# Fitting a helical minibinder to ACIAD0721

The surface this binder covers is a stretch of β-strands and adjoining loops on the UPF0339 protein ACIAD0721, where nonpolar and aromatic side chains lie among charged and polar ones. The binder is 68 residues long and rests two helices against it. Nothing here is tested in an assay: the structures and all effects on binding are a model's predictions.

Target sequence: MSGWYEISQAKDGQYRFVLKAGNGEIILTSELYKAKASAENGIASVQKNSSDDARYERLVAKNDKPYFNLKAANHQVIGTSQFYASEQSRDKGIESVKNNGTTATVKDLTG

Starting binder: QSPLEEVLDEYVYYLQEWRRKLRIHENGEAEDEEELDREILEDEDIMEALQKLYYKMQREEEAAAAQQ

Predicted starting complex, target first:
Amino acid sequence: MSGWYEISQAKDGQYRFVLKAGNGEIILTSELYKAKASAENGIASVQKNSSDDARYERLVAKNDKPYFNLKAANHQVIGTSQFYASEQSRDKGIESVKNNGTTATVKDLTG
Amino acid sequence: QSPLEEVLDEYVYYLQEWRRKLRIHENGEAEDEEELDREILEDEDIMEALQKLYYKMQREEEAAAAQQ
């Protein structure tokens, strides 16, 4: 079952997206964007970059929880993962983004 | 706004704040030890909030799916 993006609007009117795996799990979360087109460009950037392992920045937060960023070629962070319990689960999360990120399916929840 | 959208708002707000604070630390923009210590403590509080909100979002999504 392939995943999908959901684009939605915060209370302040800004836009964001998440990437969900087929089971509905949120596997990547965007920042807030002032324009909807910017969030749509962010989705396109994840679609373009998600299959390239070189775009993943593997990190450990100060609370010792692993996480990752997905980056564009210019090193801009285009999405951030949850905090995982282990590097193993973080690496499975990266594989999930690789498997789901190229989906063309976008659910527009704005408006 | 639905309960799931409200939780997502909080999650993305805290995620954005956490990333902003990381950039401050990485760029060396904290100008004294007291400010750096405070930013470190706030980072840990934000990370705990992000984990709690993430699991809350997953529970709300599962509940919404179950009502279909």

Each candidate is built from the best design so far and compared with it. Changes are always in the binder, and residues belong to the binder unless described as the target's.

## 1. What does E5Q+M47L do to the starting design?

Predicted affinity is lower, so the start stays. Glu5, on helix 1, only grazes target Arg16, while Met47, on helix 2, nestles against target Ala61, Lys62, Asn63 and Phe83. The candidate cannot be placed reliably, so contacts do not explain why these mild changes cost anything.

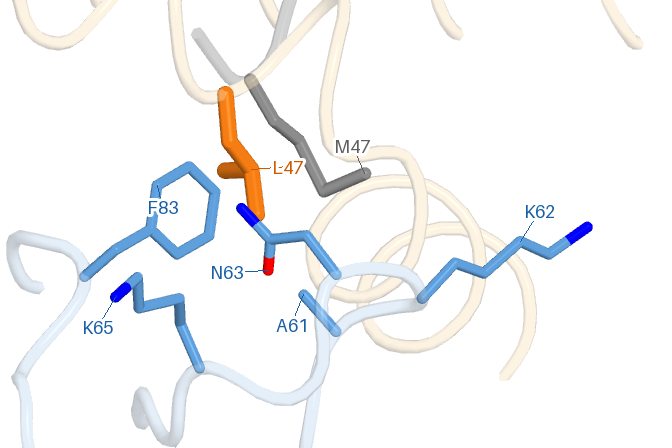
M47L overlaid on the earlier pose near target Ala61, Lys62, Asn63 and Phe83, with the old side chain gray, the new one orange and the target's residues blue. Here and below, any dashes link polar atoms that lie close in one sampled model; some don't hold up in repeat predictions, and the text doesn't count them.

## 2. How does W18D+M47Q fare?

The pair is predicted to be harmful and is dropped. Trp18, on helix 1, lies against target Tyr67 and Phe83. The new binding geometry is uncertain, but a small, charged aspartate probably covers those rings poorly, and glutamine adds polarity beside the same patch.

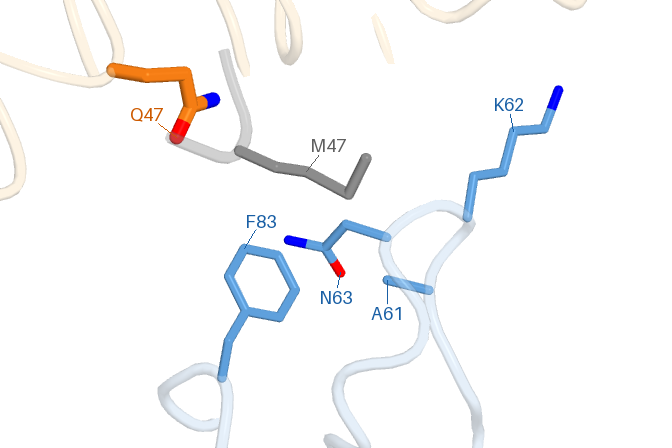
M47Q overlaid on the earlier pose, beside target Ala61, Lys62, Asn63 and Phe83.

## 3. What follows from M47E+L50A?

This candidate is computed to be unfavorable, with no dependable placement. Met47 and Leu50 both touch target Phe83 in the start. Making one charged and the other short plausibly leaves that ring with less nonpolar cover.

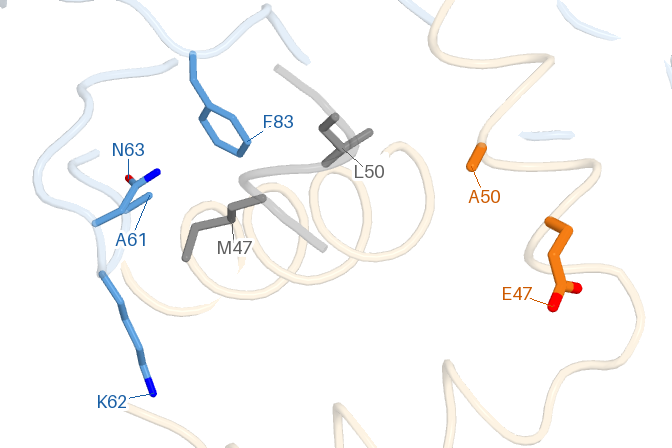
M47E+L50A overlaid on the earlier pose, near target Lys62, Asn63 and Phe83.

## 4. Does M47L+Y55M make a difference?

Predicted affinity is higher, and this becomes the best design so far. Leu47 still meets target Ala61, Asn63 and Phe83, though no longer target Lys62. Position 55, on helix 2, has no lasting contact before or after, and Gln51 loses its hydrogen bond to target Asn63. The contacts do not explain the gain. Since candidate 1 also contains M47L, the accompanying change evidently matters.

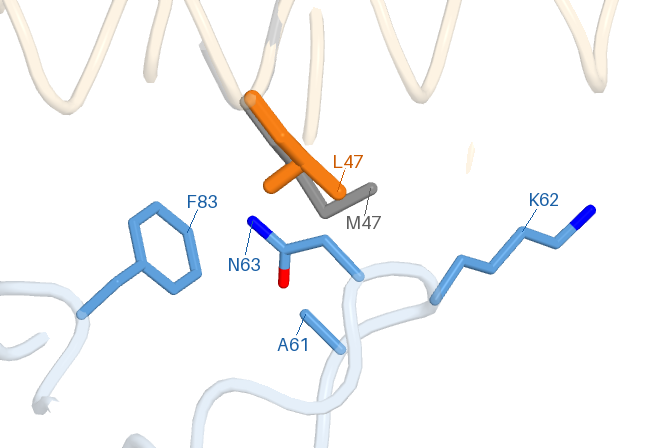
M47L beside target Ala61, Lys62, Asn63 and Phe83.

## 5. What happens with Y11I+E61L?

It is predicted to be very harmful, and the binder's position becomes uncertain. Tyr11, on helix 1, had rested on target Thr29, and Glu61, on helix 2, had formed a salt bridge with target Lys20. Isoleucine lacks the ring's reach and leucine cannot pair with a charge, so either change could be responsible.

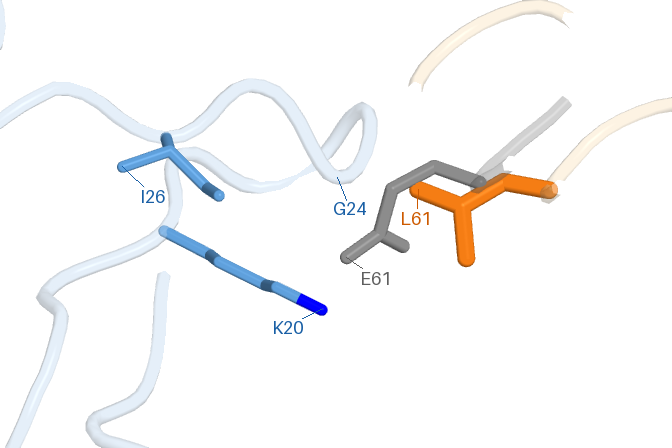
E61L overlaid on the earlier pose, near target Lys20, Gly24 and Ile26.

## 6. How does D45E+E48Q compare?

Predicted affinity is much higher, and both changes are carried forward. Neither of these helix 2 positions had a steady contact. Now both hydrogen-bond to target Asn63, and Gln48 also lies against target Lys65 and Phe83. Glutamate's extra length probably supplies reach, while a neutral amide may sit more easily beside an aromatic ring than an acid does.

Neighboring contacts shift too. Asp37 gains a salt bridge to target Lys62 and Leu41 meets target Asn63, while Leu47 keeps only target Phe83 and Leu50 lets go of it.

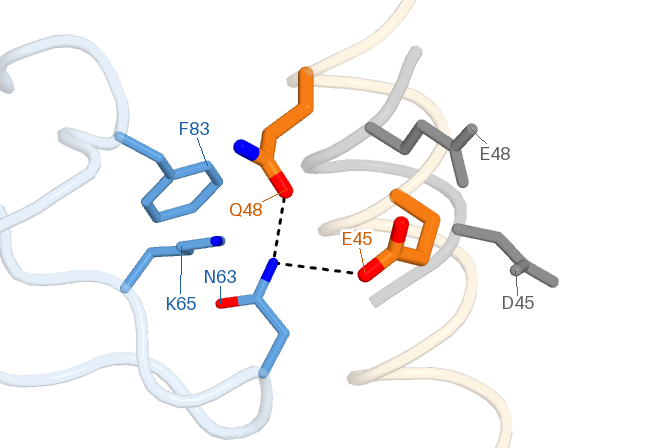
D45E+E48Q with target Asn63, Lys65 and Phe83, the old binder overlaid on the new pose.

## 7. What is the effect of Q1R+L8I?

The pair is computed to be unfavorable. At the binder's tip, Arg1 turns a glancing contact into a hydrogen bond with the backbone of target Gln9, but brings a positive charge near target Arg16. On helix 1, Ile8 keeps target Arg16 and trades target Val18 for Ile26. Asp9 and Gln58 lose hydrogen bonds to the target backbone, which may outweigh the gains.

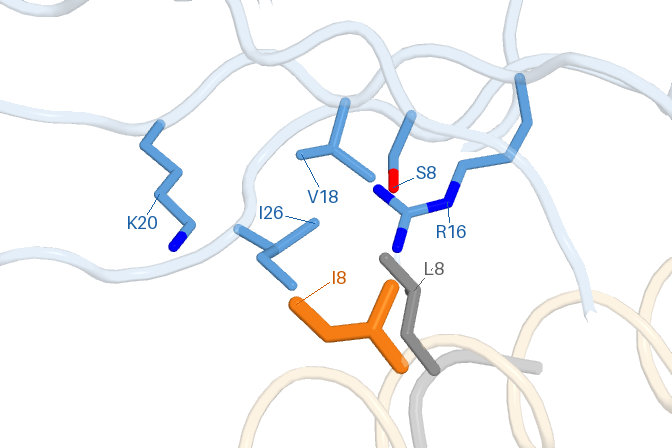
L8I among target Arg16, Val18 and Ile26.

## 8. Does E45R+L47M matter?

It is predicted to be harmless but no better, so it is not kept. Met47 touches target Phe83 as leucine does, and Arg45 gives up the hydrogen bond to target Asn63. That bond thus seems dispensable, at least in this pairing.

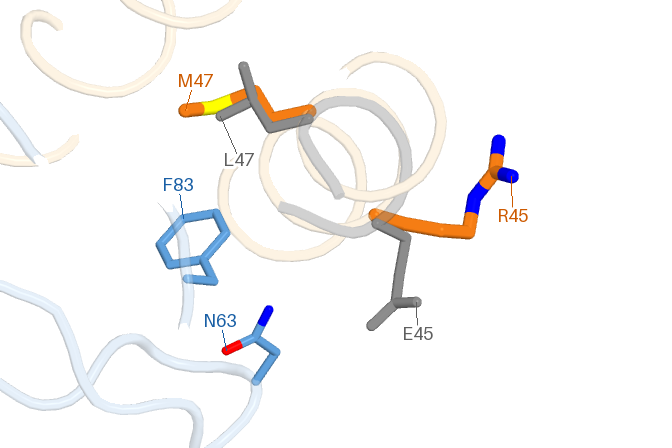
E45R+L47M near target Asn63 and Phe83.

## 9. Where does Q1I+R19K lead?

Predicted affinity is much lower. Ile1 has no steady partner. On helix 1, Lys19 contacts and hydrogen-bonds to target Thr80, which arginine only brushed. However, Gln51 loses its hydrogen bonds to target Gln82 and the backbone of target Phe83, suggesting that a local gain can carry a cost on the other helix.

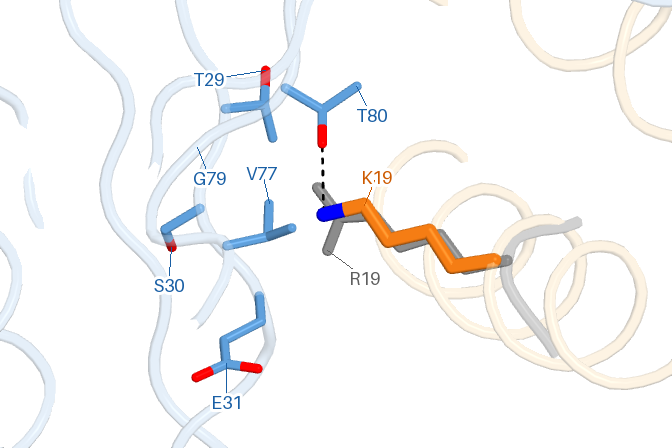
R19K near target Glu31, Val77 and Thr80.

## 10. What comes of E5R+V12T?

Predicted affinity is about the same, and the best design so far stands. Thr12, on helix 1, resembles valine in shape and keeps its contacts with target Arg16 and Leu32, adding a hydrogen bond to the former. Arg5 bonds to the backbone of target Gln9 but approaches target Arg16, so attraction and repulsion may cancel.

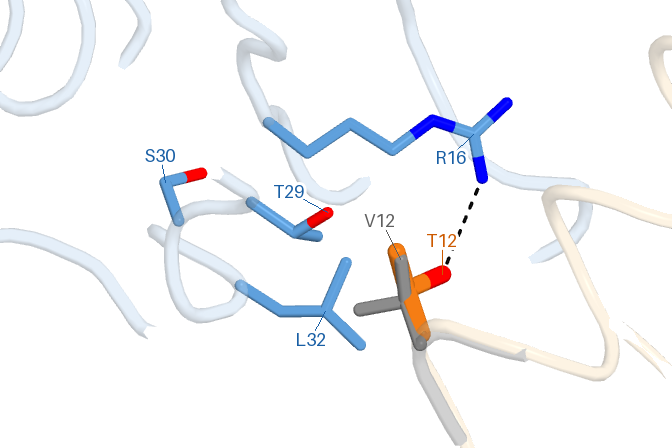
V12T beside target Arg16, Thr29, Ser30 and Leu32.

## 11. How does the design respond to L8F+D37K?

These changes are predicted to be harmful. Phe8 keeps leucine's contacts and extends to target Ile26 and Thr29. On helix 2, Lys37 removes the salt bridge to target Lys62, and Gln48 loses target Asn63 and Phe83. The charge reversal is a plausible cause, though it is not tested alone.

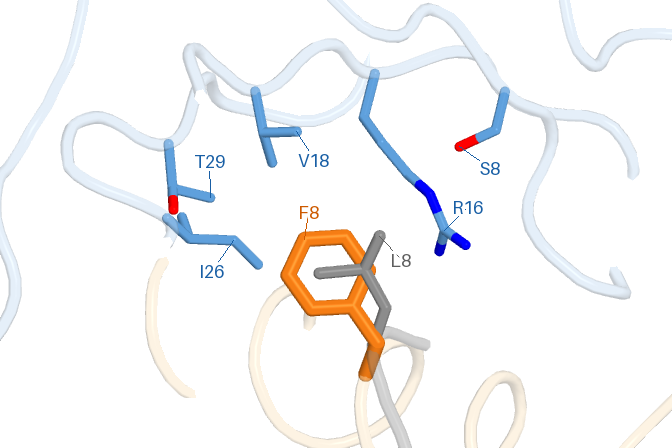
L8F among target Arg16, Val18, Ile26 and Thr29.

## 12. What does Y11H+L15A do?

It is computed to be strongly unfavorable. His11 only skims target Thr29, where tyrosine sat firmly, and Ala15 loses leucine's contacts with target Thr29 and Thr80. The smaller side chains probably leave this part of helix 1 poorly filled against the strands.

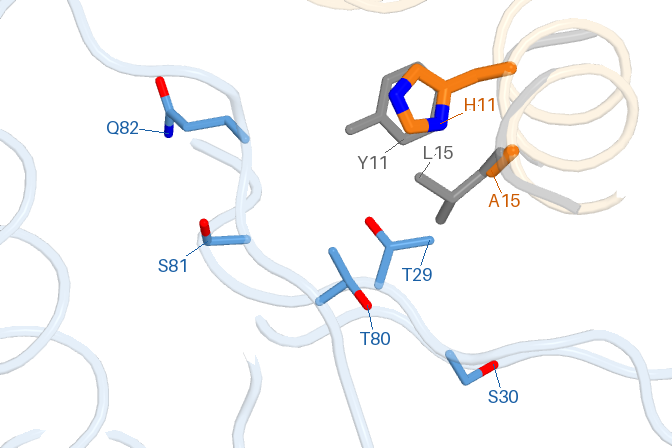
Y11H+L15A near target Thr29, Ser30 and Thr80.

## 13. Does H25K+M55N shift the prediction?

The pair is predicted to be harmless, with no gain, and is not adopted. Lys25, on helix 1, puts a like charge near target Lys62, which histidine hardly reached. Asn55 loosens the contact that Met55 by now makes with target Glu25. Both positions appear tolerant.

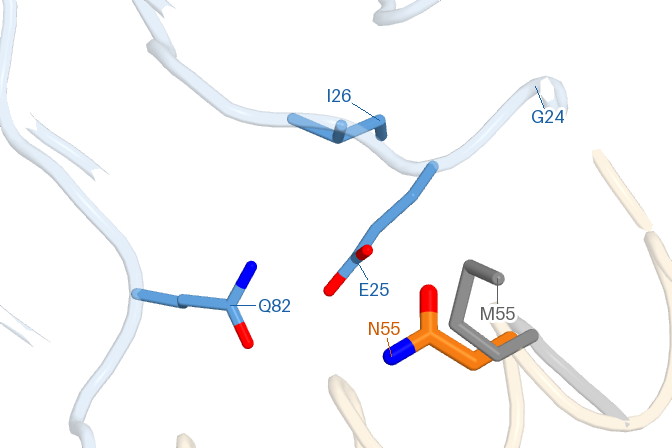
M55N near target Glu25, Ile26 and Gln82.

## 14. What about V12R+L41S?

Predicted affinity is far lower, and no reliable binding arrangement emerges. Val12 had lain against target Arg16 and Leu32, so arginine there would probably face a like charge. Serine is also likely too short to replace Leu41 against target Lys62 and Asn63.

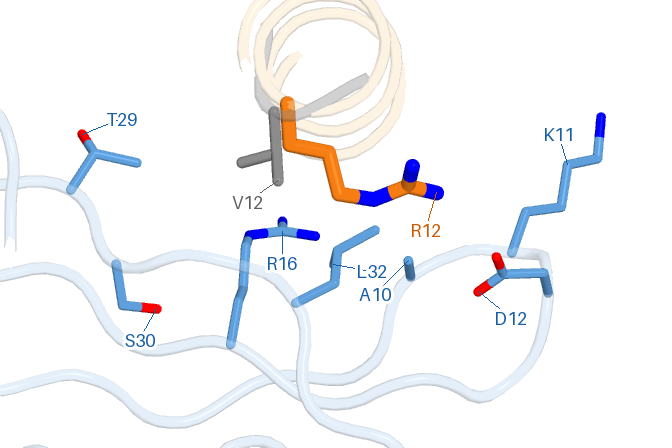
V12R overlaid on the earlier pose, near target Arg16, Thr29 and Leu32.

## 15. How does R19E+Q58K turn out?

This candidate is computed to be unfavorable. Glu19 gains a hydrogen bond to target Thr80, but Lys58, on helix 2, loses glutamine's bond to the backbone of target Gly24. Asp9 also loses its backbone bond to target Lys11. As in candidate 9, a new bond from position 19 is not enough to carry the pair.

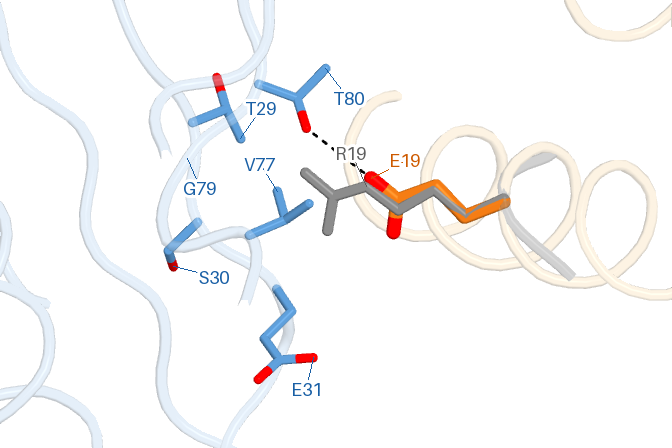
R19E near target Glu31, Val77 and Thr80.

## 16. What results from V12F+Q51L?

The pair is predicted to be helpful and gives a new best design so far. Phe12 retains target Arg16 and Leu32 and spreads onto target Val18, Thr29 and Ser30, while Leu8 and Leu15 give up some contacts. On helix 2, Leu51 exchanges glutamine's hydrogen bonds for packing against target Ile26 and Gln82. Broader nonpolar cover probably explains the gain, though neither change can be credited alone.

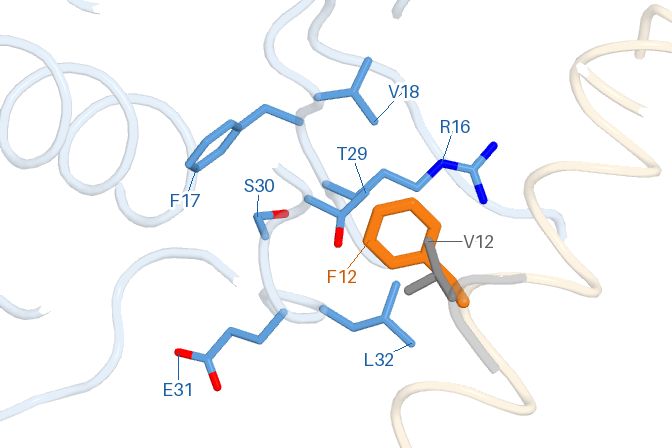
V12F among target Arg16, Val18, Thr29, Ser30 and Leu32.

## 17. Does E44G+Y54F alter the outlook?

Predicted affinity is lower. Glu44, on helix 2, lies against target Ala61, Lys62, Asn63 and Phe83 and hydrogen-bonds to the loop backbone there. Glycine loses nearly all of this and tends to destabilize helices. Further along, Phe54 keeps target Ile26 but lacks the hydroxyl through which tyrosine bonds to target Lys20.

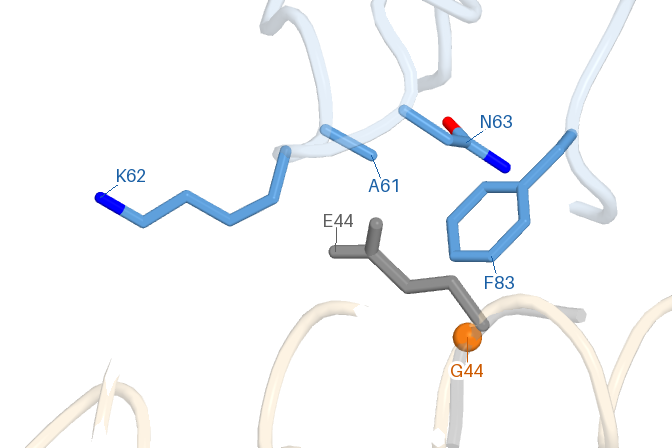
E44G beside target Ala61, Lys62, Asn63 and Phe83.

## 18. What is the outcome of D9A+E44L?

It is predicted to be very harmful. Ala9, on helix 1, loses the salt bridge to target Arg16 and the backbone bond to target Lys11. Leu44 touches the same residues as glutamate but cannot make its hydrogen bonds. This suggests that polar interactions matter at one or both sites.

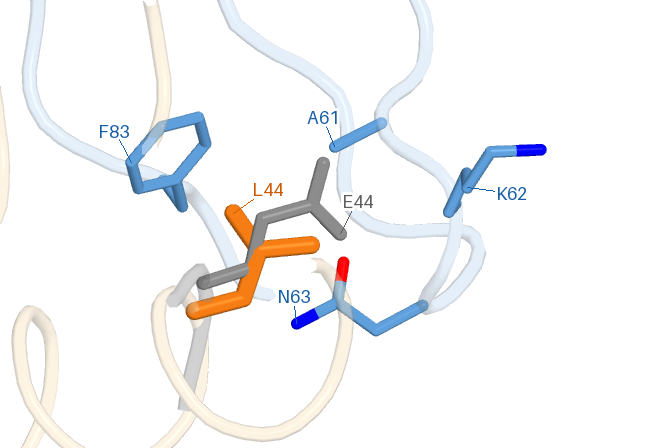
E44L beside target Ala61, Lys62, Asn63 and Phe83.

## 19. How does L8V+L15V perform?

The pair is computed to be unfavorable. Val8 scarcely reaches target Arg16, which leucine lay against, and position 15 remains marginal near target Thr29. Asp9 also loses target Ala10 and Lys11. Valine's shorter reach and weaker preference for helices may both contribute.

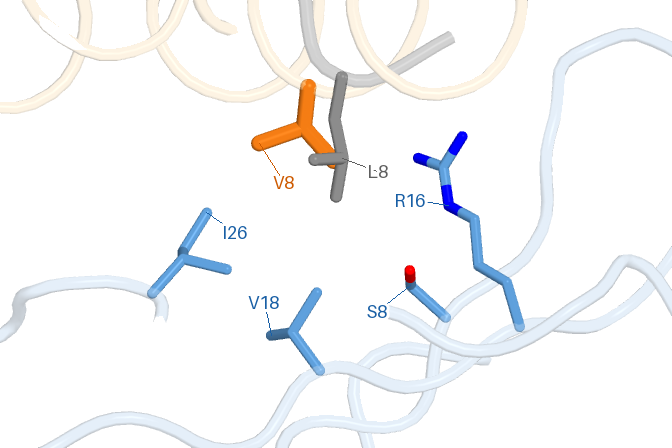
L8V near target Arg16, Val18 and Ile26.

## Which design comes out best?

Candidate 16 does, carrying V12F+D45E+M47L+E48Q+Q51L+Y55M. Its predicted affinity is much higher than the start's, and its interface is modelled with confidence.

Final binder: QSPLEEVLDEYFYYLQEWRRKLRIHENGEAEDEEELDREILEDEEILQALLKLYMKMQREEEAAAAQQ

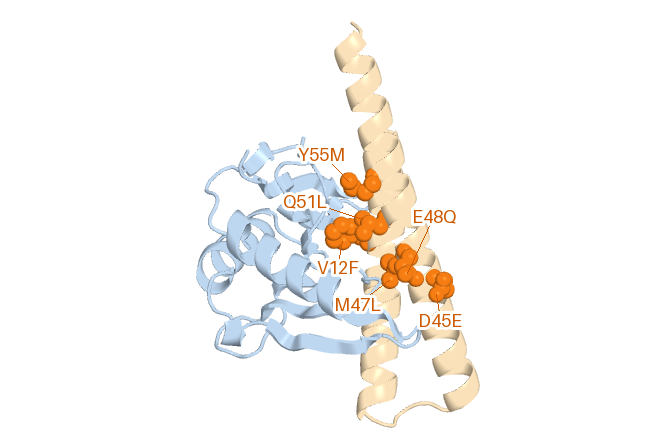
The final complex, with the target pale blue, the binder pale orange and side chains that differ from the start as orange spheres.

## What does this target want from a binder?

Because changes come in pairs, preferences at single positions are inferences. On helix 1, the predictions favor Asp9 opposite target Arg16, with sizeable nonpolar or aromatic side chains along the same face: Leu8, Tyr11 on target Thr29, Phe12 across target Val18 and Leu32, and Trp18 against target Tyr67 and Phe83.

On helix 2, they favor acids and amides around the target's Lys62–Asn63 loop, namely Asp37 for a salt bridge, Glu44 for backbone hydrogen bonds and Gln48 alongside, supported by nonpolar Leu41. Leucine or methionine at position 47 suits target Phe83. Leu51 and Tyr54 cover target Ile26, while Tyr54 and Gln58 hydrogen-bond to target Lys20. Positions 25, 45 and 55 look more forgiving.

The predictions argue against shrinking the packing side chains, removing the acids at positions 9 and 44, replacing Arg19, or placing positive charge at positions 12 and 37. They favor a new contact only when the interface as a whole holds up around it.